# Designing an antibody Fv against a Mycobacteriales receiver domain

The target is a cyclic-phosphate processing receiver domain-containing protein from Mycobacteriales, and the sequence used may be just one domain of it. The site combines acidic loops and strands with a loop that runs into a helix bearing a proline and a tryptophan.

Target sequence: MKLFVDDERPAPPGWTLVKTAAAALAVMNGIRLSGTVLDTLSLDHDLGTSIATYEDETTRPIMMWMCEHDWWPHQLYVHTANPWGQDWLVGMARRYAPAGTLRGYGSNFWGTCTVDDIERHSA

Starting Fv: VH: DVQLVESGGGLVQPGGSRKLSCAASGFTFRSYYMHWVRQAPEMGLEWVAYIGYSNDDKYYGDTVKGRFTISRDNPKNTLFLQMTSLRSEDTAMYYCARMNVRKRRQIFALDYWGQGTSVTVSS VL: NIMLTQSPSSLAVSAGERVTMSCKSTQSVFFSNNQKNYFAWYQQKPGQSPKLLIYWASTRFSGVPDRFTGSGSGTDFTLTINSVQPEDLAVYYCHQSLSLVTFGGGTKLEIK

Folding the sequences together gives this model.
Amino acid sequence: MKLFVDDERPAPPGWTLVKTAAAALAVMNGIRLSGTVLDTLSLDHDLGTSIATYEDETTRPIMMWMCEHDWWPHQLYVHTANPWGQDWLVGMARRYAPAGTLRGYGSNFWGTCTVDDIERHSA
Amino acid sequence: DVQLVESGGGLVQPGGSRKLSCAASGFTFRSYYMHWVRQAPEMGLEWVAYIGYSNDDKYYGDTVKGRFTISRDNPKNTLFLQMTSLRSEDTAMYYCARMNVRKRRQIFALDYWGQGTSVTVSS
Amino acid sequence: NIMLTQSPSSLAVSAGERVTMSCKSTQSVFFSNNQKNYFAWYQQKPGQSPKLLIYWASTRFSGVPDRFTGSGSGTDFTLTINSVQPEDLAVYYCHQSLSLVTFGGGTKLEIK
Repeated sequence: MKLFVDDERPAPPGWTLVKTAAAALAVMNGIRLSGTVLDTLSLDHDLGTSIATYEDETTRPIMMWMCEHDWWPHQLYVHTANPWGQDWLVGMARRYAPAGTLRGYGSNFWGTCTVDDIERHSA
Repeated sequence: DVQLVESGGGLVQPGGSRKLSCAASGFTFRSYYMHWVRQAPEMGLEWVAYIGYSNDDKYYGDTVKGRFTISRDNPKNTLFLQMTSLRSEDTAMYYCARMNVRKRRQIFALDYWGQGTSVTVSS
Repeated sequence: NIMLTQSPSSLAVSAGERVTMSCKSTQSVFFSNNQKNYFAWYQQKPGQSPKLLIYWASTRFSGVPDRFTGSGSGTDFTLTINSVQPEDLAVYYCHQSLSLVTFGGGTKLEIK
């Protein structure tokens, strides 16, 4: 599975789109409990207002969950136009994820490119 | 009508503490990053701190880190700055200001400012 | 840390004249992800709070007169006032928001 977390942008072809941190974590925890691997995860930072909490949300809880469980996708990307959010997500991944997990970052990749294009830029 | 109203300034002795408040109205407060910016007498602007959508995302300028704490109460539309270990160089007008970092109508600049509240640190 | 240097520190002109002022950053404030410069200009009139004039280097904020023009790229930015009005008496600050927040030292504009 290739999971794309974004509240507004469309997912790339062949990716599963989720729009909230809660939906992403439900999918990820299901994969973890089944003993399988999430192939690719791409995170936006800002996810808009939660109906449940009335607070604006980010993908930071998803990153914290991965750190807490020491459970990572095979490939991780960050796709945000928020440079402060990018710095935080990339910094956490570089510090805590296994070497080679973080493959690339930049919102321009997902507007006009495929997964293969992202892998070439990250390698 | 966007309004930001600071309060809680005044005279304080060196080593003392002070808590500033900023009351927000006329916009969806929880959807904005919030900032404190200060200006010493006859001096330029100095960024003090910002806070993301929640109390988990706080960042400080080097001159105040470890002494000041930014916080927010989203249900009450209020931003706070808790100042401790105050020094004479902390004497300034303190402004609160908002920043839209969301994808829609993103500005990444301080588009509305309060009138300021004055803090004087003097023996 | 990205530092901003404004020049001149002050200038005086007659109403109707064209004014330019400069801001230079120690590092680029361009973010390739969205092709934007995280750079803004503020106006602070005597006794008032700062007001946003220009964001993303060249976009005028709502209600800002078209005599104010922001320009520049990379590390070099300019604010131009094409025909200065008496109410433009202020200190003008540049600002970057790519890496936390930094302000320039200001340029004071006086009207003769």

All structures and outcomes here come from computational prediction, not the lab. Numbering is sequential along each chain. Binder residues always carry VH or VL, and residues without a prefix belong to the target. Each step makes substitutions in the reference, meaning the best design so far.

## 1. VH Y33V, VH Y50F, VL Y38F, VL S99P

Together, these substitutions in the binding region are predicted to strongly disfavor binding. In the reference, VH Y33 and VH Y50 pack against W84, while VL Y38 rests on P83 and hydrogen-bonds to the A81 backbone. VL S99 only grazes W84.

The variant cannot be placed reliably on the target. Losing an aromatic ring and two further hydroxyls could be responsible, as could the new proline in CDR-L3. The starting design remains the reference.

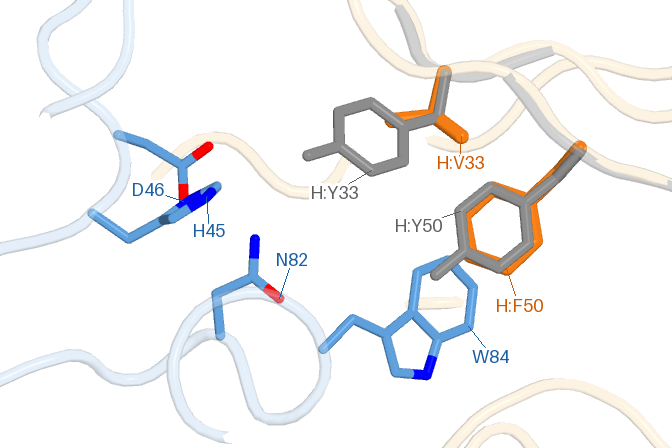
VH Y33V and VH Y50F laid onto the earlier pose near D46, N82 and W84, with old side chains gray, new ones orange and target residues blue. Throughout, dashed lines are the polar contacts of just the one model drawn; the text goes by what most predictions agree on, which may be fewer bonds.

## 2. VH S31R, VH R104S, VL F31D, VL S97L

This set is flagged as probably looser than the reference in the prediction. VH S31R gives up a hydrogen bond to D56, and VH R104S a salt bridge to E8. VL F31D removes a ring that lies across A81, N82, P83 and Q86. VL S97L keeps its backbone hydrogen bond to W84 and adds packing there, which apparently does not offset the losses. None is kept.

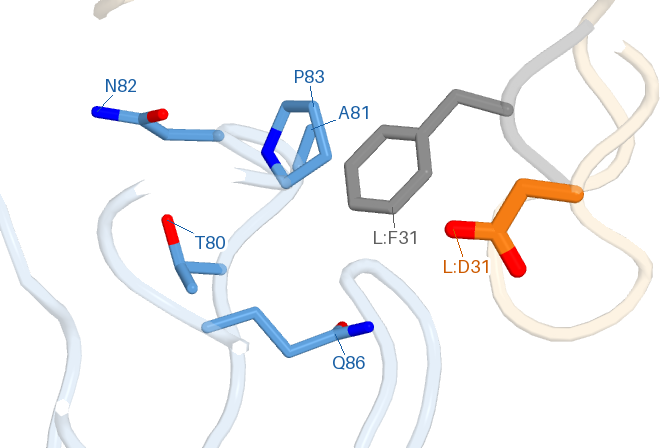
VL F31D beside A81, N82, P83 and Q86.

## 3. VH N55Q, VH K103H

The computed verdict on this pair is improved binding. In CDR-H3, VH K103 forms salt bridges with D6, D7 and D44 but sits close to the positive R9. Histidine gives up those bridges and packs against E8 and R9. A mostly neutral ring may avoid both the repulsion and the cost of stripping water from a lysine.

Elsewhere, VH R30 gains a salt bridge to D56 and VH Y33 gains hydrogen bonds to D46 and N82, while VH Y53 loses its bond to D46. VH N55Q has no lasting contact before or after, though its share cannot be separated. Both substitutions enter the reference.

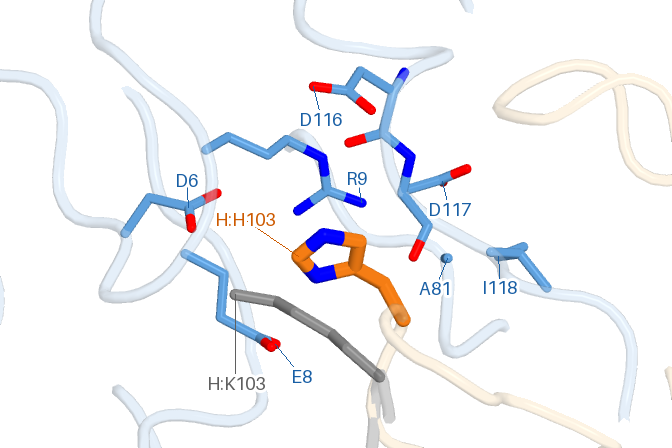
VH K103H with D6, E8 and R9.

## 4. VH V101Y, VL S97W

The flag on these two is a predicted loss of affinity. VH V101 only brushes D46 and N82, whereas tyrosine packs on N82 and W84. The tryptophan from VL S97W also packs on W84 and retains the backbone bond.

However, VH F108 loses N82, VH Q106 loses its hydrogen bond to the A81 backbone, and the salt bridge from VH R30 to D56 breaks. The added rings may crowd an already filled region. The reference stands.

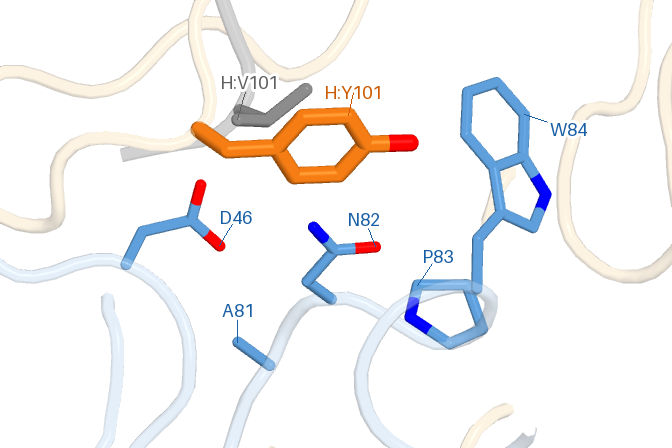
VH V101Y near D46, N82 and W84.

## 5. VL F31D, VL Q35N

Relative to the reference, these substitutions seem to leave predicted complex formation about the same. VL F31D trades packing on A81, P83 and Q86 for a slight touch on Q86, and VL Q35N makes no stable contact either way. Nearby, VL N33 loses hydrogen bonds to T80 and Q86 but gains packing on Y105, and VL N34 bonds to the S107 backbone. CDR-L1 appears able to compensate for the missing ring. The pair is not adopted.

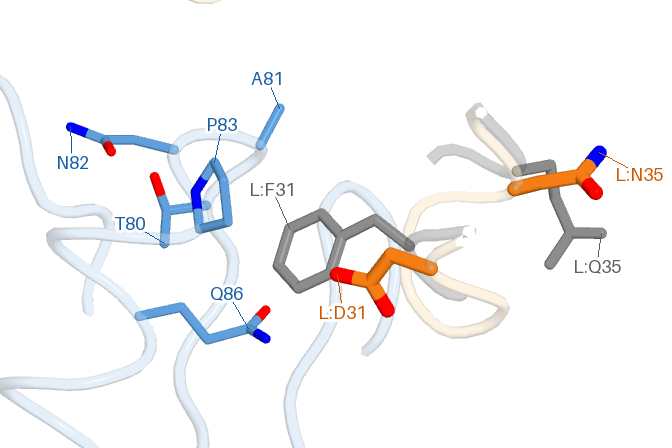
VL F31D and VL Q35N, with A81, P83 and Q86.

## 6. VH M99A

For VH M99A, predicted affinity is sharply down. The methionine in CDR-H3 packs against W84, and alanine is too short to reach. VH Q106 also loses its bond to A81, while VH R102 gains a salt bridge to D56. As a lone substitution, this is good evidence that the position matters, probably because a long, flexible, nonpolar side chain fills the space beside the tryptophan. VH M99 stays.

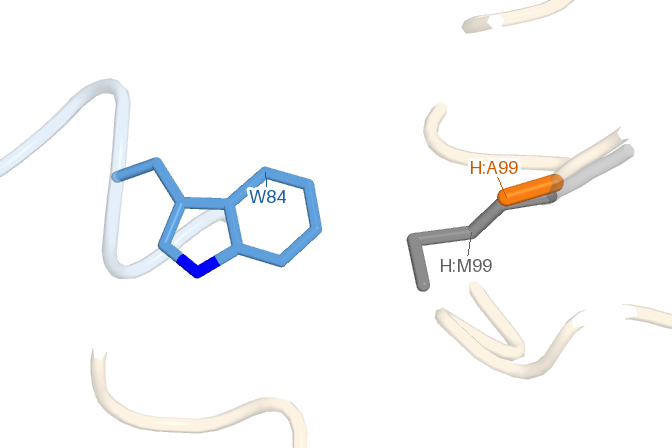
VH M99A next to W84.

## 7. VH Y59E, VH R104H, VL F31L, VL S32F

These four substitutions are expected to disfavor binding. VH R104H exchanges the E8 salt bridge for a backbone hydrogen bond, VH Y59E loses a faint contact with W88, and VL F31L only skims P83 and Q86. VL S32F adds packing on I118 and H121, apparently too little to compensate. As in step 2, the E8 bridge disappears in a poorer design, but neither step isolates it. The set is dropped.

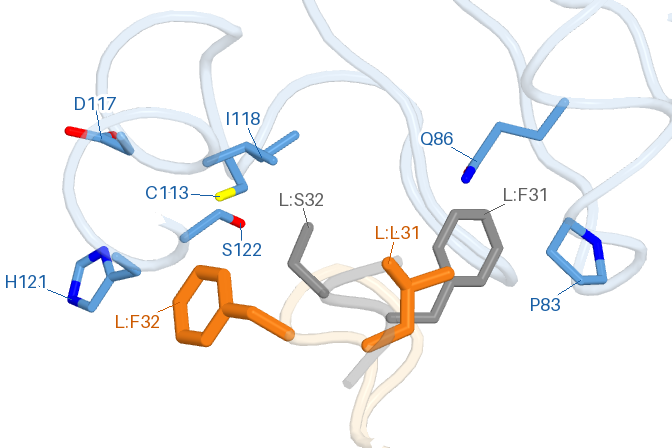
VL F31L and VL S32F with P83, Q86, I118 and H121.

## 8. VH Y33F, VH F108L, VH D111S, VL V101T

The prediction flags this group as probably much looser than the reference. No dependable pose emerges, so only the old contacts offer clues. VH Y33F removes the hydroxyl available to D46 and N82. VH F108L removes a ring packed on N82, P83 and W84, and VL V101T adds polarity beside W84. VH D111 has no regular target contact. Disturbing several neighbors of W84 at once is a plausible cause, and the reference is unchanged.

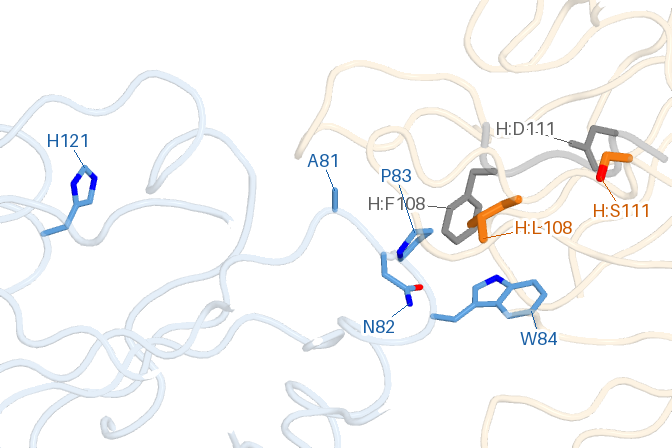
VH F108L and VH D111S, with N82, P83 and W84.

## 9. VH F108T, VL Y55G, VL T59I, VL R60F

The modelled verdict on these substitutions is greatly reduced binding, again without a trustworthy pose. Only VH F108 is in steady contact beforehand, and a small, polar threonine is unlikely to cover N82, P83 and W84 as its ring does. The VL substitutions could also act indirectly, especially the framework glycine, which may remove support for the loops. All are discarded.

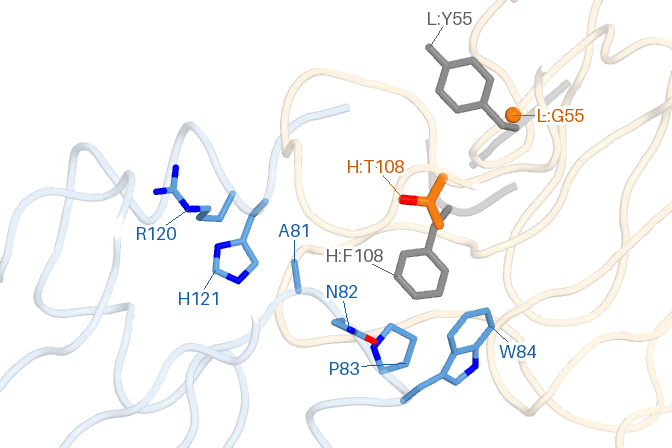
VH F108T and VL Y55G, with N82, P83 and W84.

## 10. VH I107T

The flag on VH I107T is little or no change in predicted affinity. Neither side chain engages the target consistently. VH Y53 gains packing on E57 and VH R102 a salt bridge to D56, while VH Q106 loses its bond to A81. This CDR-H3 position seems to tolerate a smaller, polar residue, but the reference keeps isoleucine.

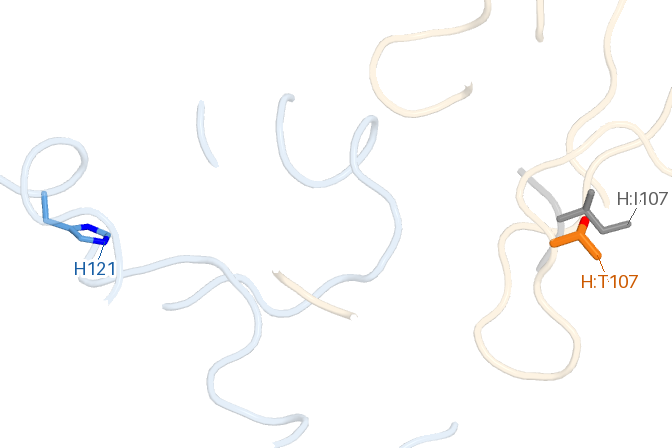
VH I107T, with H121.

## 11. VH R104K, VH F108I, VL Y38T, VL L98I

Relative to the reference, this combination seems to strongly disfavor complex formation in the prediction. VH F108I retains only P83. VL Y38T loses both P83 and the A81 backbone bond, and VL L98I loses the W84 backbone bond and nearly leaves P83. VH R104K touches E8 without a salt bridge.

The whole pose shifts, and contacts with D46, D56 and R60 are lost too. This suggests that the residues around P83 and W84 jointly hold the Fv in position. Nothing carries forward.

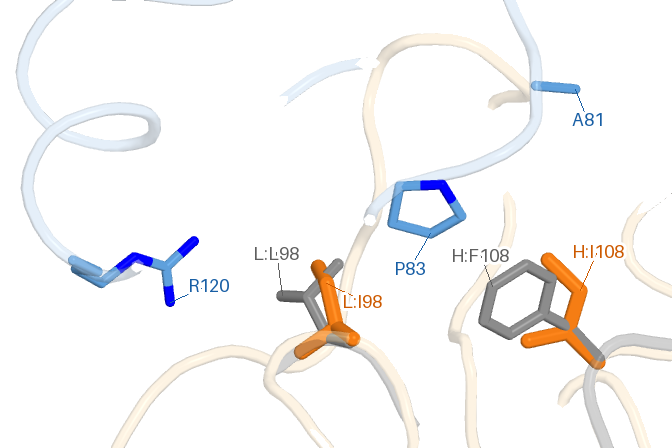
VH F108I and VL L98I near A81, P83 and R120, with the old binder laid onto the new pose.

## 12. VH I107P, VL F31L

With this pair, computed affinity is far down. VL F31L weakens the packing on P83 and Q86, and VL N33 loses its bond to T80. VH I107P has no steady contact before or after, so the contacts hardly explain so large a drop. Since step 5 tolerates losing the VL F31 ring, the likelier cause is proline constraining the backbone right beside VH F108. Neither is retained.

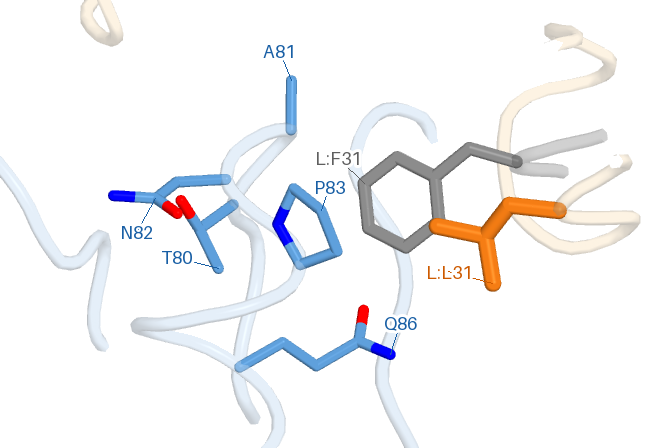
VL F31L beside A81, P83 and Q86.

## 13. VH H103K, VH Q106E, VL L98K, VL L100G

Within the binding region, this set is predicted to disfavor binding. VH H103K restores the salt bridges to D6, D7 and D44, along with the like charge near R9. VH Q106E loses the A81 backbone bond, plausibly because glutamate cannot donate one. VL L98K loses its packing on P83 and its bond to W84, while VL L100G leaves a marginal W84 contact marginal. The restored salt bridges do not rescue the set, and the reference holds.

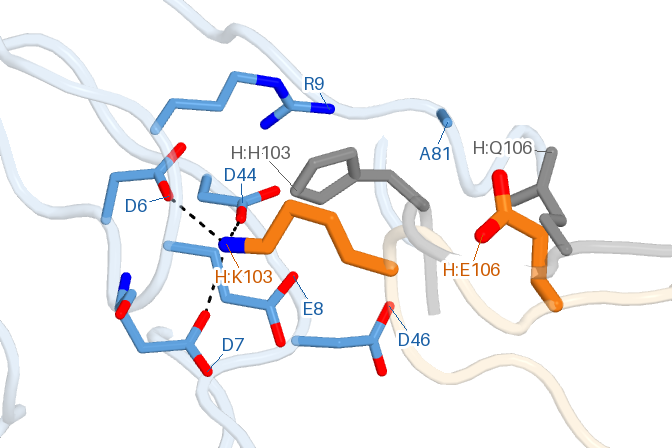
VH H103K and VH Q106E with D6, D7, R9, D44 and A81.

## 14. VL N33F

This substitution is flagged as probably tighter than the reference in the prediction. The CDR-L1 asparagine hydrogen-bonds to Q86 and to the backbones of T80 and G106. Phenylalanine abandons those bonds and packs against R9, H79, T80, A81, G106 and V115. Burying a ring in this pocket seems worth more than polar bonds that water can also supply. Although VH D57 loses packing on R60, VL N33F joins the reference.

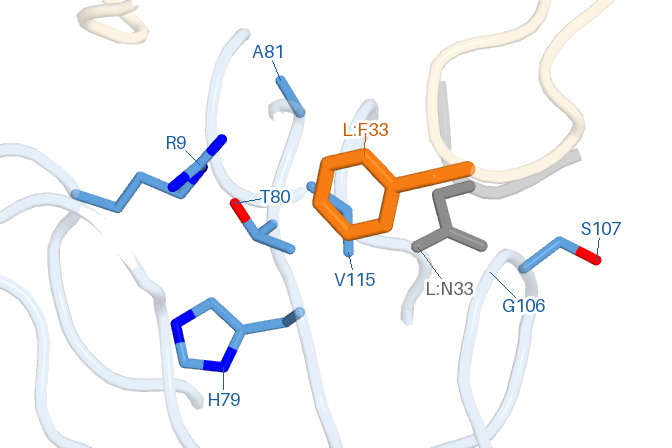
VL N33F among R9, H79, T80, A81, G106 and V115.

## 15. VH K58I, VH L110M, VL S97G, VL V101A

The predicted verdict on these four is improved binding. Neither VH position has a steady target contact before or after. VL S97G keeps the backbone bond to W84, and VL V101A gives up its packing there.

In CDR-H2, VH Y53 regains its bond to D46 as VH Y33 loses its own, VH D57 packs on R60 again, and the VH D56 backbone bonds to R60. Smaller CDR-L3 residues may let the Fv settle better, but no single substitution can be credited. All four are carried forward.

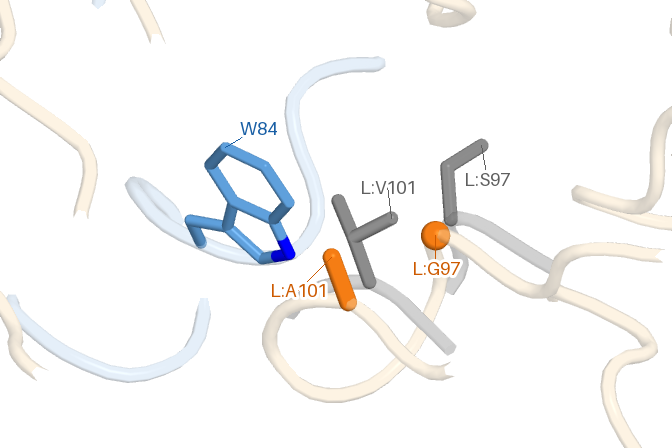
VL S97G and VL V101A beside W84.

## What the target wants from a binder

The best design is the one from step 15, predicted to bind far better than the start, with a confidently modelled interface. It carries VH N55Q, VH K58I, VH K103H, VH L110M, VL N33F, VL S97G and VL V101A.

Final Fv: VH: DVQLVESGGGLVQPGGSRKLSCAASGFTFRSYYMHWVRQAPEMGLEWVAYIGYSQDDIYYGDTVKGRFTISRDNPKNTLFLQMTSLRSEDTAMYYCARMNVRHRRQIFAMDYWGQGTSVTVSS VL: NIMLTQSPSSLAVSAGERVTMSCKSTQSVFFSFNQKNYFAWYQQKPGQSPKLLIYWASTRFSGVPDRFTGSGSGTDFTLTINSVQPEDLAVYYCHQGLSLATFGGGTKLEIK

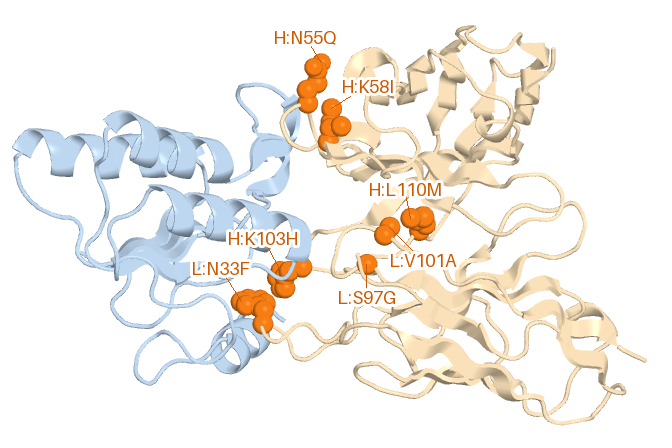
The final complex, with the target pale blue, the binder pale orange and side chains that differ from the start as orange spheres.

Above all, the predictions favor a close, largely nonpolar fit around P83 and W84. The long side chain of VH M99 has the most direct support. Grouped substitutions also argue for keeping the rings of VH Y33, VH Y50, VH F108 and VL Y38, and the leucine at VL L98. VL Y38 and VH Q106 supply hydrogen bonds to the A81 backbone, while VL G97 bonds to W84 without needing a side chain.

The pocket between H79, T80, A81 and V115 favors an aromatic ring, as at VL F33. Beside E8 and R9, the preferred designs have the mostly neutral VH H103 instead of lysine. Complementary charges complete the modelled interface, with VH R30 at D56, VH R102 at D7 and E8, and VH D57 at R60.

The predictions advise against shortening VH M99 and, less certainly, against extra bulk around W84, replacing VH F108 or placing proline just before it. More salt bridges or hydrogen bonds do not by themselves make a better predicted binder.